The binder covered a largely helical surface of a DUF4911 domain-containing protein from a Nitrospinota bacterium, where hydrophobic side chains lay among a few charged and polar ones. It was an antibody Fv, numbered here sequentially along each chain.

Target sequence: MSLAHKPASTRAQRILLRCAPSVIADVHAIVEACDNVAVVRTLDPEQSVVEIIATPDTFADALGLAQSLERILGAEILHPRPGAASGN

Starting binder: VH: QVQLQESGPGLVKPSETLSLTCTVSGGSISSSFYYWGWIRQPPGKGLEWIGSIYNRRIAHYNPSLKSRVTISVDTSKNQFSLKMNSMTAADTAVYYCARLRIIATLRGGPHLTLVFDYWGQGTLVTVSS VL: QSALTQPPSVSGAPGQRVAISCTGSSANIGAGYDVHWYQQLPRTAPKLLIYGNSNRHSGVPDRFSGSQSGTSASLVITGLQPEDEADYFCQSDGKDGTGQVFGTGTKVTVL

This is the structural model for those sequences.
């Protein structure tokens, strides 16, 4: 696998998600339950922003999960913006 | 086991507002991973989802009913409620409250789905003058 | 959001096998949303029977099984018994995943 030396664009590998403080733990638990999709961490507890980090191979799955989190838990995808070109 | 019990009037006049309450026992309405929802069934007909609420703030409503429906939560009483304005004879139905469990699934890519795992007994609401 | 389509009725003698289809579209079942099944005995509330396409809820007998393929799902009852006489509903998420959609319902009659 020669892809180890070619990073995807930094925007293509991360998803920024705003969610109410009351659901941050739920978001962590759900992402972690989906093995091998992405890593999640809270960037700023006061701003209620979490970061979902995926590889180029798992990014589409991570984005689909983030879109489910918007619909089900009232989260907001901050990055990548809806309809943005895949300029990851 | 979680149990749900509907309460409210069985008779509502046309144009008035229906107000129903669901009391939850055997579990907390504030528990993570659960929506709390309302479903109705006109006599002899199928089931229609009205709306659901998560964490007092995240509500989803059936688009055909959204303009006249509000679901709210009272955590101190472990209850959630339905208000439906402008009732007509077409709204005569059995109204159920239910708990919806959030399930993470991987078929077709990771996503979330909702299943109604516990239901109240239902309460008949008749809209008549 | 369109209801999921089910046959209005199916029937069988005790001991027989009956199958109930639940037909959706590429926007729901075909997009990977799970199908859940509910049993509604006469004059009672629905009760969860099958969740996540094929998982039996606690206390549900092995004679109930569920499956999903393409844009459709199926509930199968083997060894049909008189107490299985009820209405059966499927359910899945709506097109955008924001709503809940029930099937049209199937009455099972035990002859």
């Amino acid at each position: 696998m020669s892809l180890a030396h070619k990073p995807a664009s930094t925007r293509a590998q991360r998803i920024l998600l705003r969610c109410a403080p009351s659901v941050i733990a739920d978001v962590h638990a759900i992402v972690e339950a989906c093995d091998n999709v992405a890593v999640v961490r809270t960037l700023d507890p006061e701003q209620s922003v979490v970061e979902i980090i995926a590889t180029p191979d798992t990014f589409a799955d991570a984005l689909g999960l983030a879109q489910s989190l918007e619909r089900i838990l009232g989260a907001e995808i901050l990055h990548p913006r809806p309809g943005a070109a895949s300029g990851n | 086991q979680v149990q749900l019990q509907e309460s409210g009037p069985g008779l509502v006049k046309p144009s008035e507002t229906l107000s129903l309450t669901c009391t939850v026992s055997g579990g907390s309405i504030s528990s993570s991973f659960y929506y709390w929802g309302w479903i109705r069934q006109p006599p002899g007909k199928g089931l229609e989802w009205i709306g659901s609420i998560y964490n007092r703030r995240i509500a989803h409503y059936n688009p055909s009913l959204k303009s006249r429906v509000t679901i709210s939560v009272d955590t101190s009483k472990n209850q959630f409620s339905l208000k439906m304005n402008s009732m007509t004879a077409a709204d005569t139905a059995v109204y159920y409250c239910a708990r919806l469990r959030i399930i993470a699934t991987l078929r077709g890519g990771p996503h979330l789905t909702l299943v109604f795992d516990y239901w109240g007994q239902g309460t008949l609401v008749t809209v008549s003058s | 959001q369109s209801a999921l389509t089910q046959p209005p009725s199916v029937s069988g003698a005790p001991g027989q096998r009956v199958a109930i289809s639940c037909t959706g579209s590429s926007a729901n079942i075909g997009a990977g949303y799970d199908v859940h099944w509910y049993q509604q005995l006469p004059r009672t509330a629905p009760k969860l029977l099958i969740y996540g396409n094929s998982n039996r809820h606690s206390g549900v007998p092995d004679r109930f099984s569920g499956s999903q393929s393409g844009t459709s799902a199926s509930l199968v009852i083997t060894g049909l018994q008189p107490e299985d006489e009820a209405d059966y509903f499927c359910q899945s998420d709506g097109k955008d995943g924001t709503g809940q959609v029930f099937g049209t319902g199937t009455k099972v009659t035990v002859l």

Every structure and outcome below reflects a computed view of the interface, and none was measured at the bench. Binder residues are marked heavy or light, and each candidate was compared with the incumbent, the best design up to that point.

At the start, heavy CDR1 and CDR2 met the target's Ser22, Asp26, Ala29, Ile30 and Arg71 to Leu73. Heavy CDR3 stretched from the target's Cys34 and Val37 across Asp61, Leu65 and Ser68 to Ile72, while light CDR3 touched target Arg71.

Heavy His111Ile, computed against the starting design, came out positive for binding. In CDR3, the histidine had only grazed target Leu65 and Ser68, and the isoleucine only grazed Ser68 and Arg71. The larger changes lay elsewhere: target Arg71 gained a hydrogen bond from light Tyr33 and a salt bridge with light Asp93, and heavy Tyr54 replaced heavy Phe33 in packing against target Asp26. The branched side chain may have acted indirectly, by settling the loop. This candidate became the incumbent.

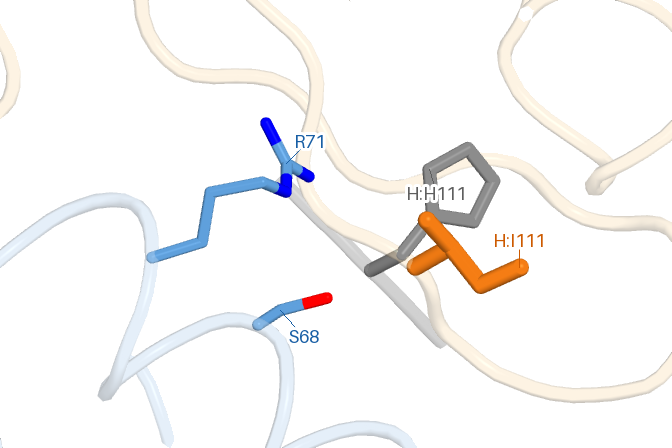
Heavy His111Ile near target Ser68 and Arg71, with the old side chain in gray, the new one in orange and target residues in blue. Only one of the repeated predictions is pictured each time, with dashes for its possible hydrogen bonds; some don't hold up in repeat predictions, and the text doesn't count them.

In this binder, heavy Tyr35Arg was predicted to reduce binding. The arginine in CDR1 kept the tyrosine's hydrogen bond to the backbone of target Ile72, but heavy Leu114 left Ile72 and light Tyr33 lost its hydrogen bond to target Arg71. A flexible, charged side chain probably suited this hydrophobic spot less well than a ring.

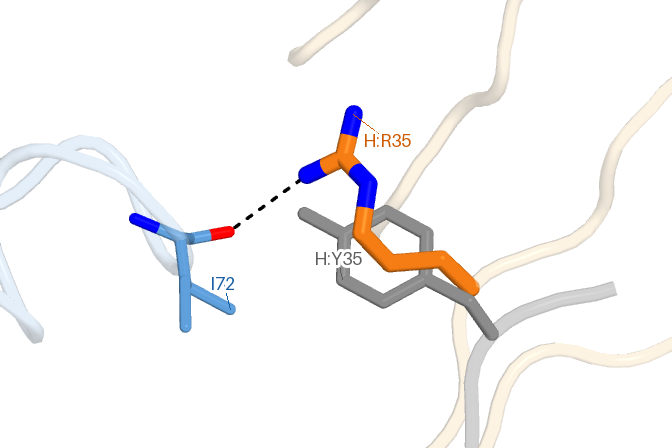
Heavy Tyr35Arg beside target Ile72.

For light Gly97Arg, the predicted effect on binding was neutral. Neither residue at this CDR3 position held a lasting contact with the target, so the added charge had no evident partner. The glycine stayed.

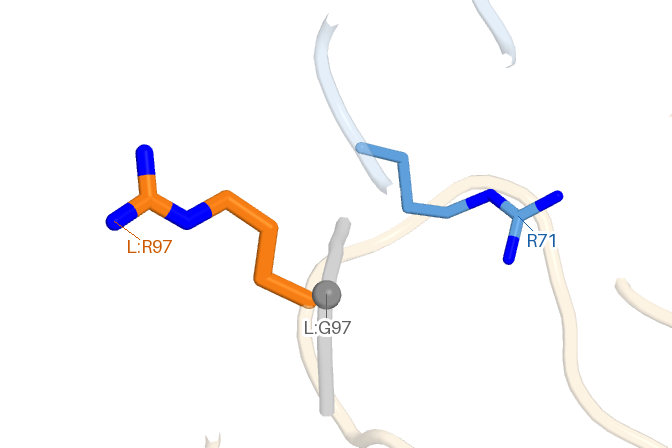
Light Gly97Arg with target Arg71.

Heavy Leu112Met was annotated as lowering predicted affinity. The leucine in CDR3 had nestled among target Ile30, Leu65, Ser68, Leu69 and Ile72, with its backbone hydrogen-bonded to Ser68 and Arg71. Methionine kept all of this except the contact with Leu65. Both residues are hydrophobic, so the branched, less flexible shape of leucine seemed the better fit.

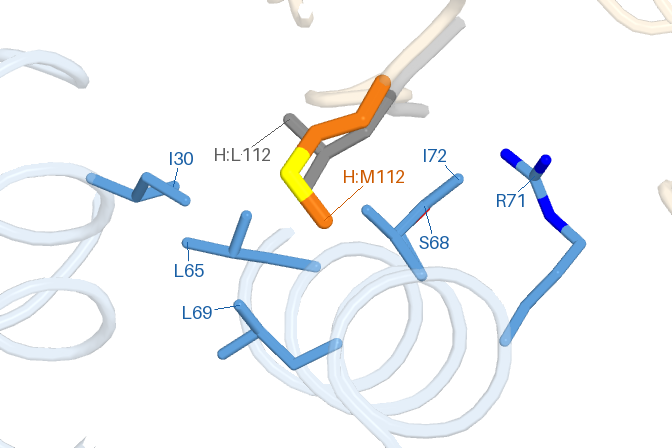
Heavy Leu112Met among target Ile30, Leu65, Ser68, Leu69, Arg71 and Ile72.

Once heavy Phe33Trp + heavy Tyr54Pro were made, the modelled interaction was severely undermined. Heavy Phe33 had rested on target Ala29 and Ile30, while heavy Tyr54 had hydrogen-bonded to target Asp26 and packed against both Asp26 and Leu73. The candidate could not be placed reliably on the target, so its contacts were unknown. Tryptophan might have crowded the helix, or proline might have distorted CDR2 while removing a useful ring; the two could not be separated.

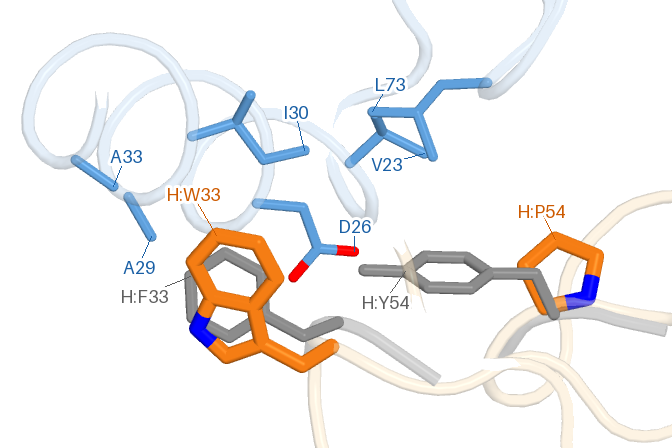
Heavy Phe33Trp + heavy Tyr54Pro with target Val23, Asp26, Ala29, Ile30, Ala33 and Leu73.

Heavy Tyr35Phe + light Tyr33Phe, set against the incumbent, gave a positive computed outcome for binding. Each mutation removed a hydroxyl and kept a ring. Heavy Phe35 traded the hydrogen bond to the backbone of target Ile72 for packing against Ile72 and Leu73, and light Phe33, in CDR1, still lay against target Arg71 without hydrogen-bonding to it. Heavy His60 gained contact with Ile72 as heavy Leu114 lost it, and heavy Pro110 left target Leu65.

A nonpolar ring plausibly suited Ile72 and Leu73, consistent with the earlier arginine result, though neither mutation could be credited alone. Both were carried forward.

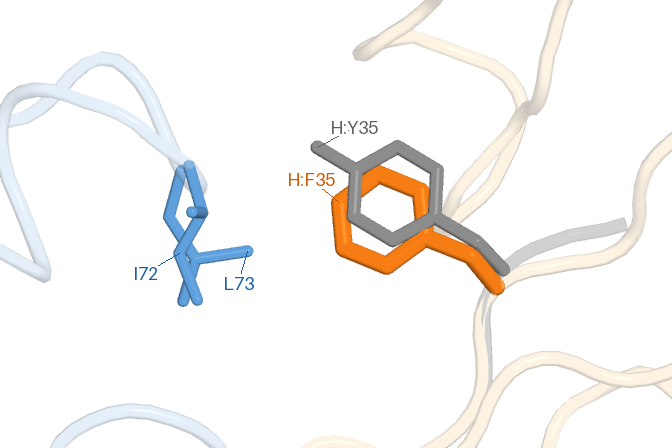
Heavy Tyr35Phe beside target Ile72 and Leu73.

Heavy Ser30Thr was not expected to alter binding in this binder. This CDR1 position made no stable contact before or after, leaving the extra methyl group nothing on the target to meet. The incumbent stood.

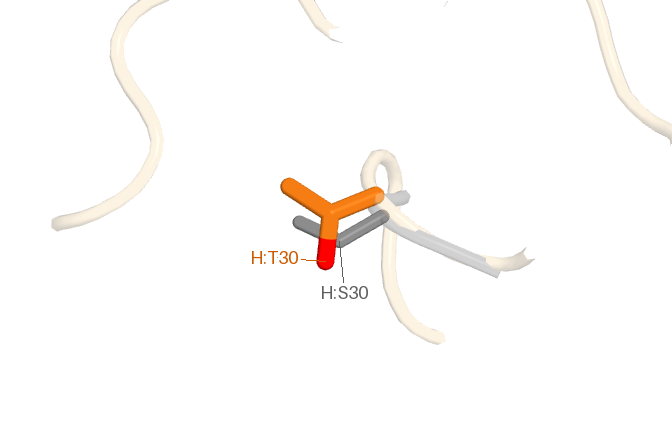
Heavy Ser30Thr, with no target residue close enough to be drawn.

The computed effect of heavy Phe33Ser was unfavorable for binding. The ring had covered target Ala29, Ile30 and Ala33, and serine held on to none of them. Heavy His60 gained a hydrogen bond to the backbone of target Ile72, which apparently did not make up for uncovering the hydrophobic patch.

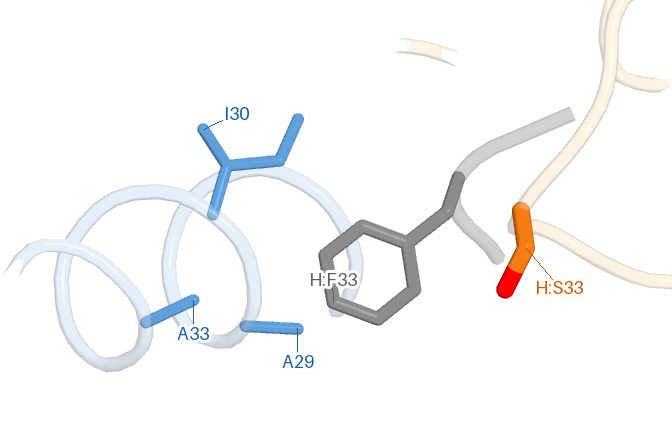
Heavy Phe33Ser facing target Ala29, Ile30 and Ala33.

Heavy Leu106Arg was classed as neutral for predicted affinity. Although this CDR3 leucine had touched target Cys34 in the starting design, it had no persistent contact in the incumbent, and the arginine found none either. The mutation was not kept.

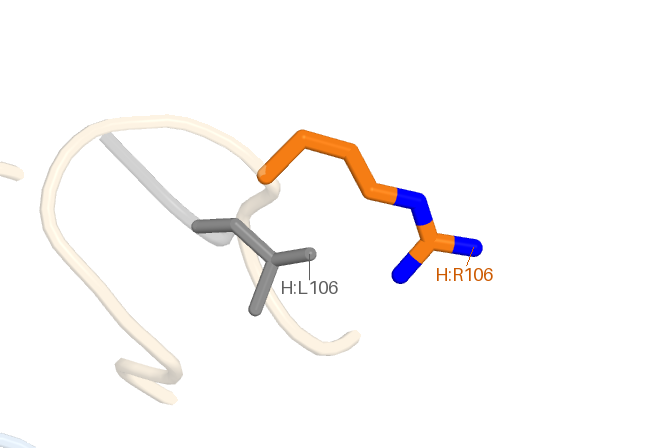
Heavy Leu106Arg, with no target residue near enough to appear.

With heavy Pro110Leu in place, the modelled interaction was strengthened. The proline in CDR3 had touched target Val37 and Asp61. Leucine gave up Val37, packed against Cys34, Asp61 and Leu65, and formed a backbone hydrogen bond to Asp61. Unlike proline, leucine has a backbone NH to donate, and this, along with its longer hydrophobic reach, probably explained the gain.

Elsewhere, heavy Arg57 came to rest on target Ser22, heavy Tyr54 lost its hydrogen bond to target Asp26, and heavy Leu112 drew away from target Ile30 and Leu69. The candidate took over as incumbent.

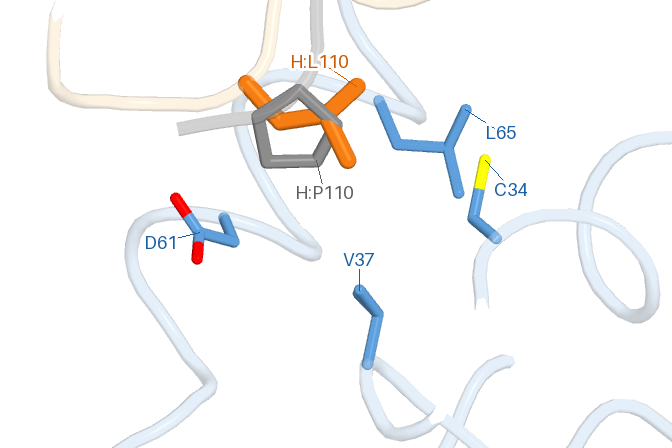
Heavy Pro110Leu with target Cys34, Val37, Asp61 and Leu65.

Computed against that incumbent, heavy Ile58Ser was flat for binding. The isoleucine in CDR2 had packed against target Leu73; serine still did so and added a hydrogen bond to its backbone, while heavy Tyr54 gained contact with target Val23. The polar gain may have balanced the loss of hydrophobic bulk. Isoleucine was retained.

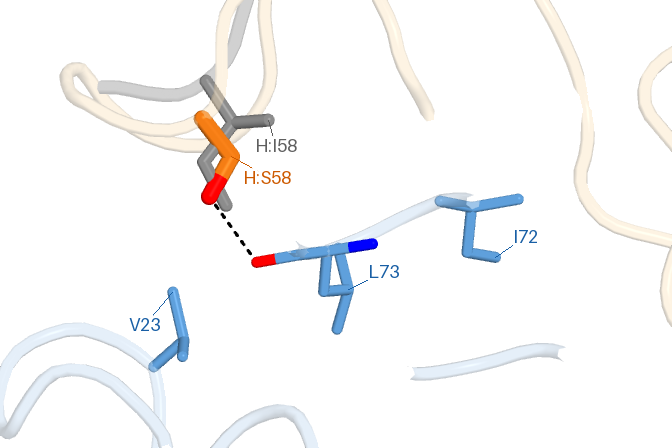
Heavy Ile58Ser near target Val23, Ile72 and Leu73.

In this binder, heavy Leu106Arg + light Gln100Asp left predicted binding about where it was. Neither original residue had engaged the target. This time heavy Arg106 formed a salt bridge with target Asp61, while light Asp100, in CDR3, remained out of contact. An exposed salt bridge may barely repay the cost of displacing water, and the pair was not adopted.

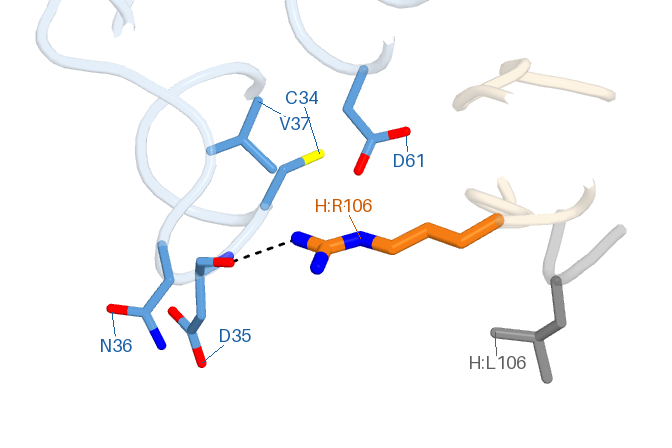
Heavy Leu106Arg with target Cys34, Asp35, Asn36, Val37 and Asp61.

For heavy Phe33Asn, the modelled effect on binding was unfavorable. As with serine, the contacts with target Ala29, Ile30 and Ala33 disappeared. Asparagine is larger than serine but still short and polar, which reinforced the inference that this patch needed a broader side chain to cover it.

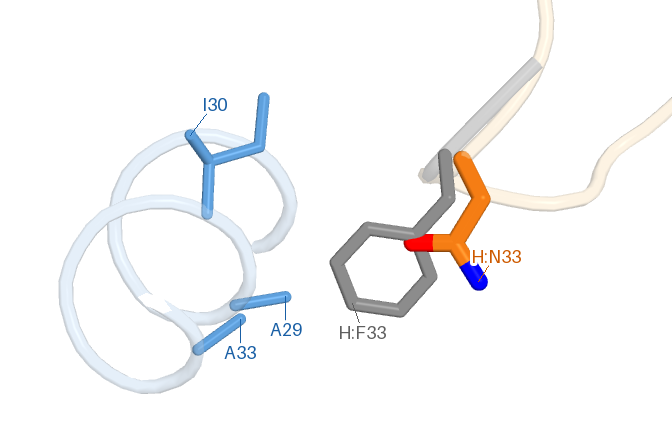
Heavy Phe33Asn opposite target Ala29, Ile30 and Ala33.

Heavy Leu114Arg + light Gly94Asp was annotated as affinity-neutral in the prediction. The leucine in heavy CDR3 had no steady contact by then, whereas the arginine reached target Ile72 but brought its positive charge close to target Arg71. Packing and repulsion may have cancelled. In light CDR3, Gly94 had just brushed Arg71, and the aspartate did not engage it. Neither mutation was kept.

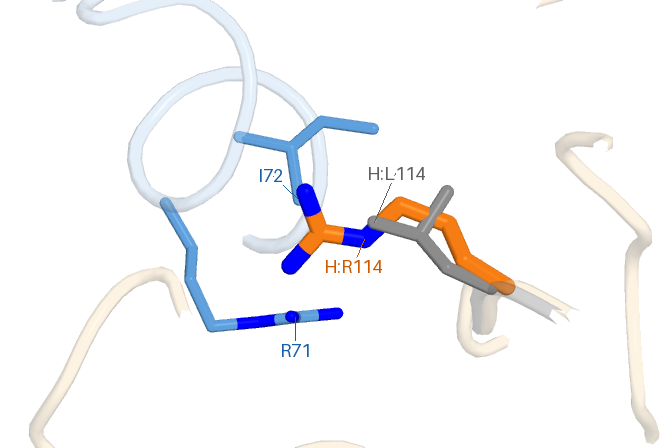
Heavy Leu114Arg beside target Arg71 and Ile72.

Once light Gly94Asp was made on its own, the predicted interaction was preserved as in the incumbent. The aspartate again formed no lasting contact, and heavy Arg57 stopped packing against target Ser22. Placing an acid in the general neighborhood of target Arg71 was apparently not enough to help.

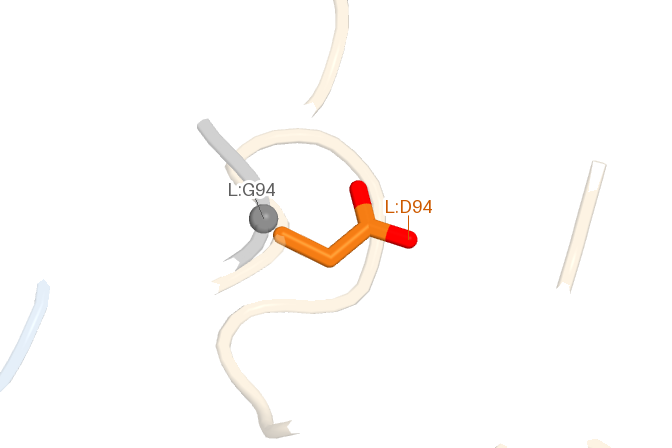
Light Gly94Asp, with no target residue within drawing distance.

Heavy Ser30Thr, computed now against the incumbent carrying heavy Leu110, was again flat for binding. Both serine and threonine stayed clear of the target, and the serine remained.

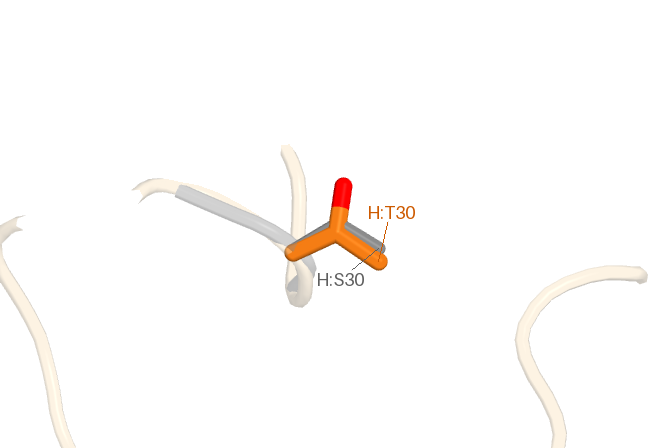
Heavy Ser30Thr, again with no target residue close enough to show.

In this binder, heavy Phe33His + heavy Arg57Glu was predicted to make little difference to binding. Histidine kept the contact with target Ala29 but lost Ile30 and Ala33. In CDR2, glutamate gave up the arginine's hydrogen bond and packing with target Ser22, while heavy Leu112 regained target Leu69. The histidine ring may have preserved cover that serine and asparagine could not, although compensation within the pair remained possible. The incumbent was unchanged.

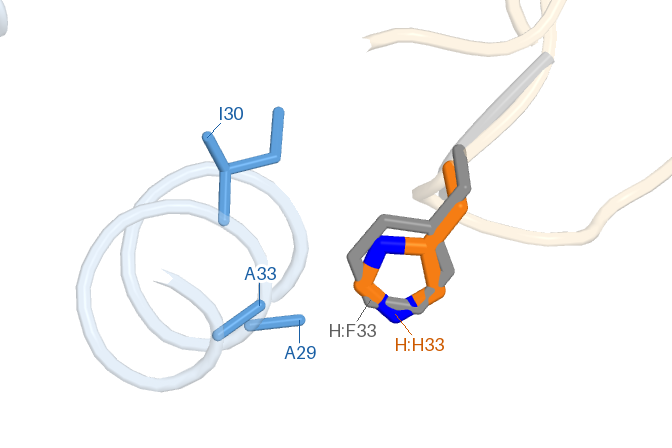
Heavy Phe33His facing target Ala29, Ile30 and Ala33.

The expected effect of light Asp93Glu on binding was neutral. Aspartate and glutamate at this CDR3 position both formed the salt bridge with target Arg71, suggesting that the pairing tolerated an extra methylene. Aspartate stayed.

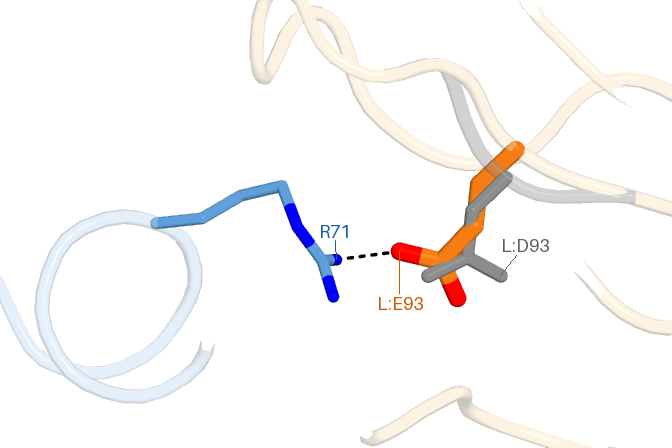
Light Asp93Glu with target Arg71.

The best design overall carried heavy Tyr35Phe + heavy Pro110Leu + heavy His111Ile + light Tyr33Phe. Its predicted binding was far better than that of the start, and its interface was modelled with confidence.

Final binder: VH: QVQLQESGPGLVKPSETLSLTCTVSGGSISSSFYFWGWIRQPPGKGLEWIGSIYNRRIAHYNPSLKSRVTISVDTSKNQFSLKMNSMTAADTAVYYCARLRIIATLRGGLILTLVFDYWGQGTLVTVSS VL: QSALTQPPSVSGAPGQRVAISCTGSSANIGAGFDVHWYQQLPRTAPKLLIYGNSNRHSGVPDRFSGSQSGTSASLVITGLQPEDEADYFCQSDGKDGTGQVFGTGTKVTVL

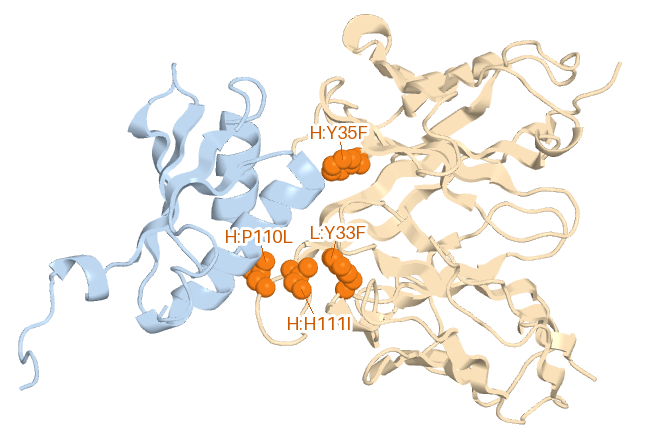
The whole final complex, with the target in pale blue, the binder in pale orange and the side chains that differ from the start as orange spheres.

Taken together, the predictions favored close hydrophobic cover of the target's helices. Target Ile72 and Leu73 were enclosed by heavy Phe35, Tyr54, Ile58, His60, Ile102 and Leu112. The preferred residues were leucine at heavy 112, leucine at heavy 110 to reach target Cys34 and Leu65 and bond through its backbone to Asp61, and isoleucine at heavy 111, probably for an indirect reason. Phenylalanines at heavy 35 and light 33 were favored as a pair, and target Ala29, Ile30 and Ala33 appeared to need a ring at heavy 33.

Around that core, target Arg71 was held by the ring at light 33 and an acid of either length at light 93, while heavy Ser32 hydrogen-bonded to target Asp26. The predictions argued against small polar residues at heavy 33, arginine at heavy 35, methionine at heavy 112, and heavy Trp33 combined with heavy Pro54. Extra charges around the rim brought no predicted gain, even when one formed a salt bridge.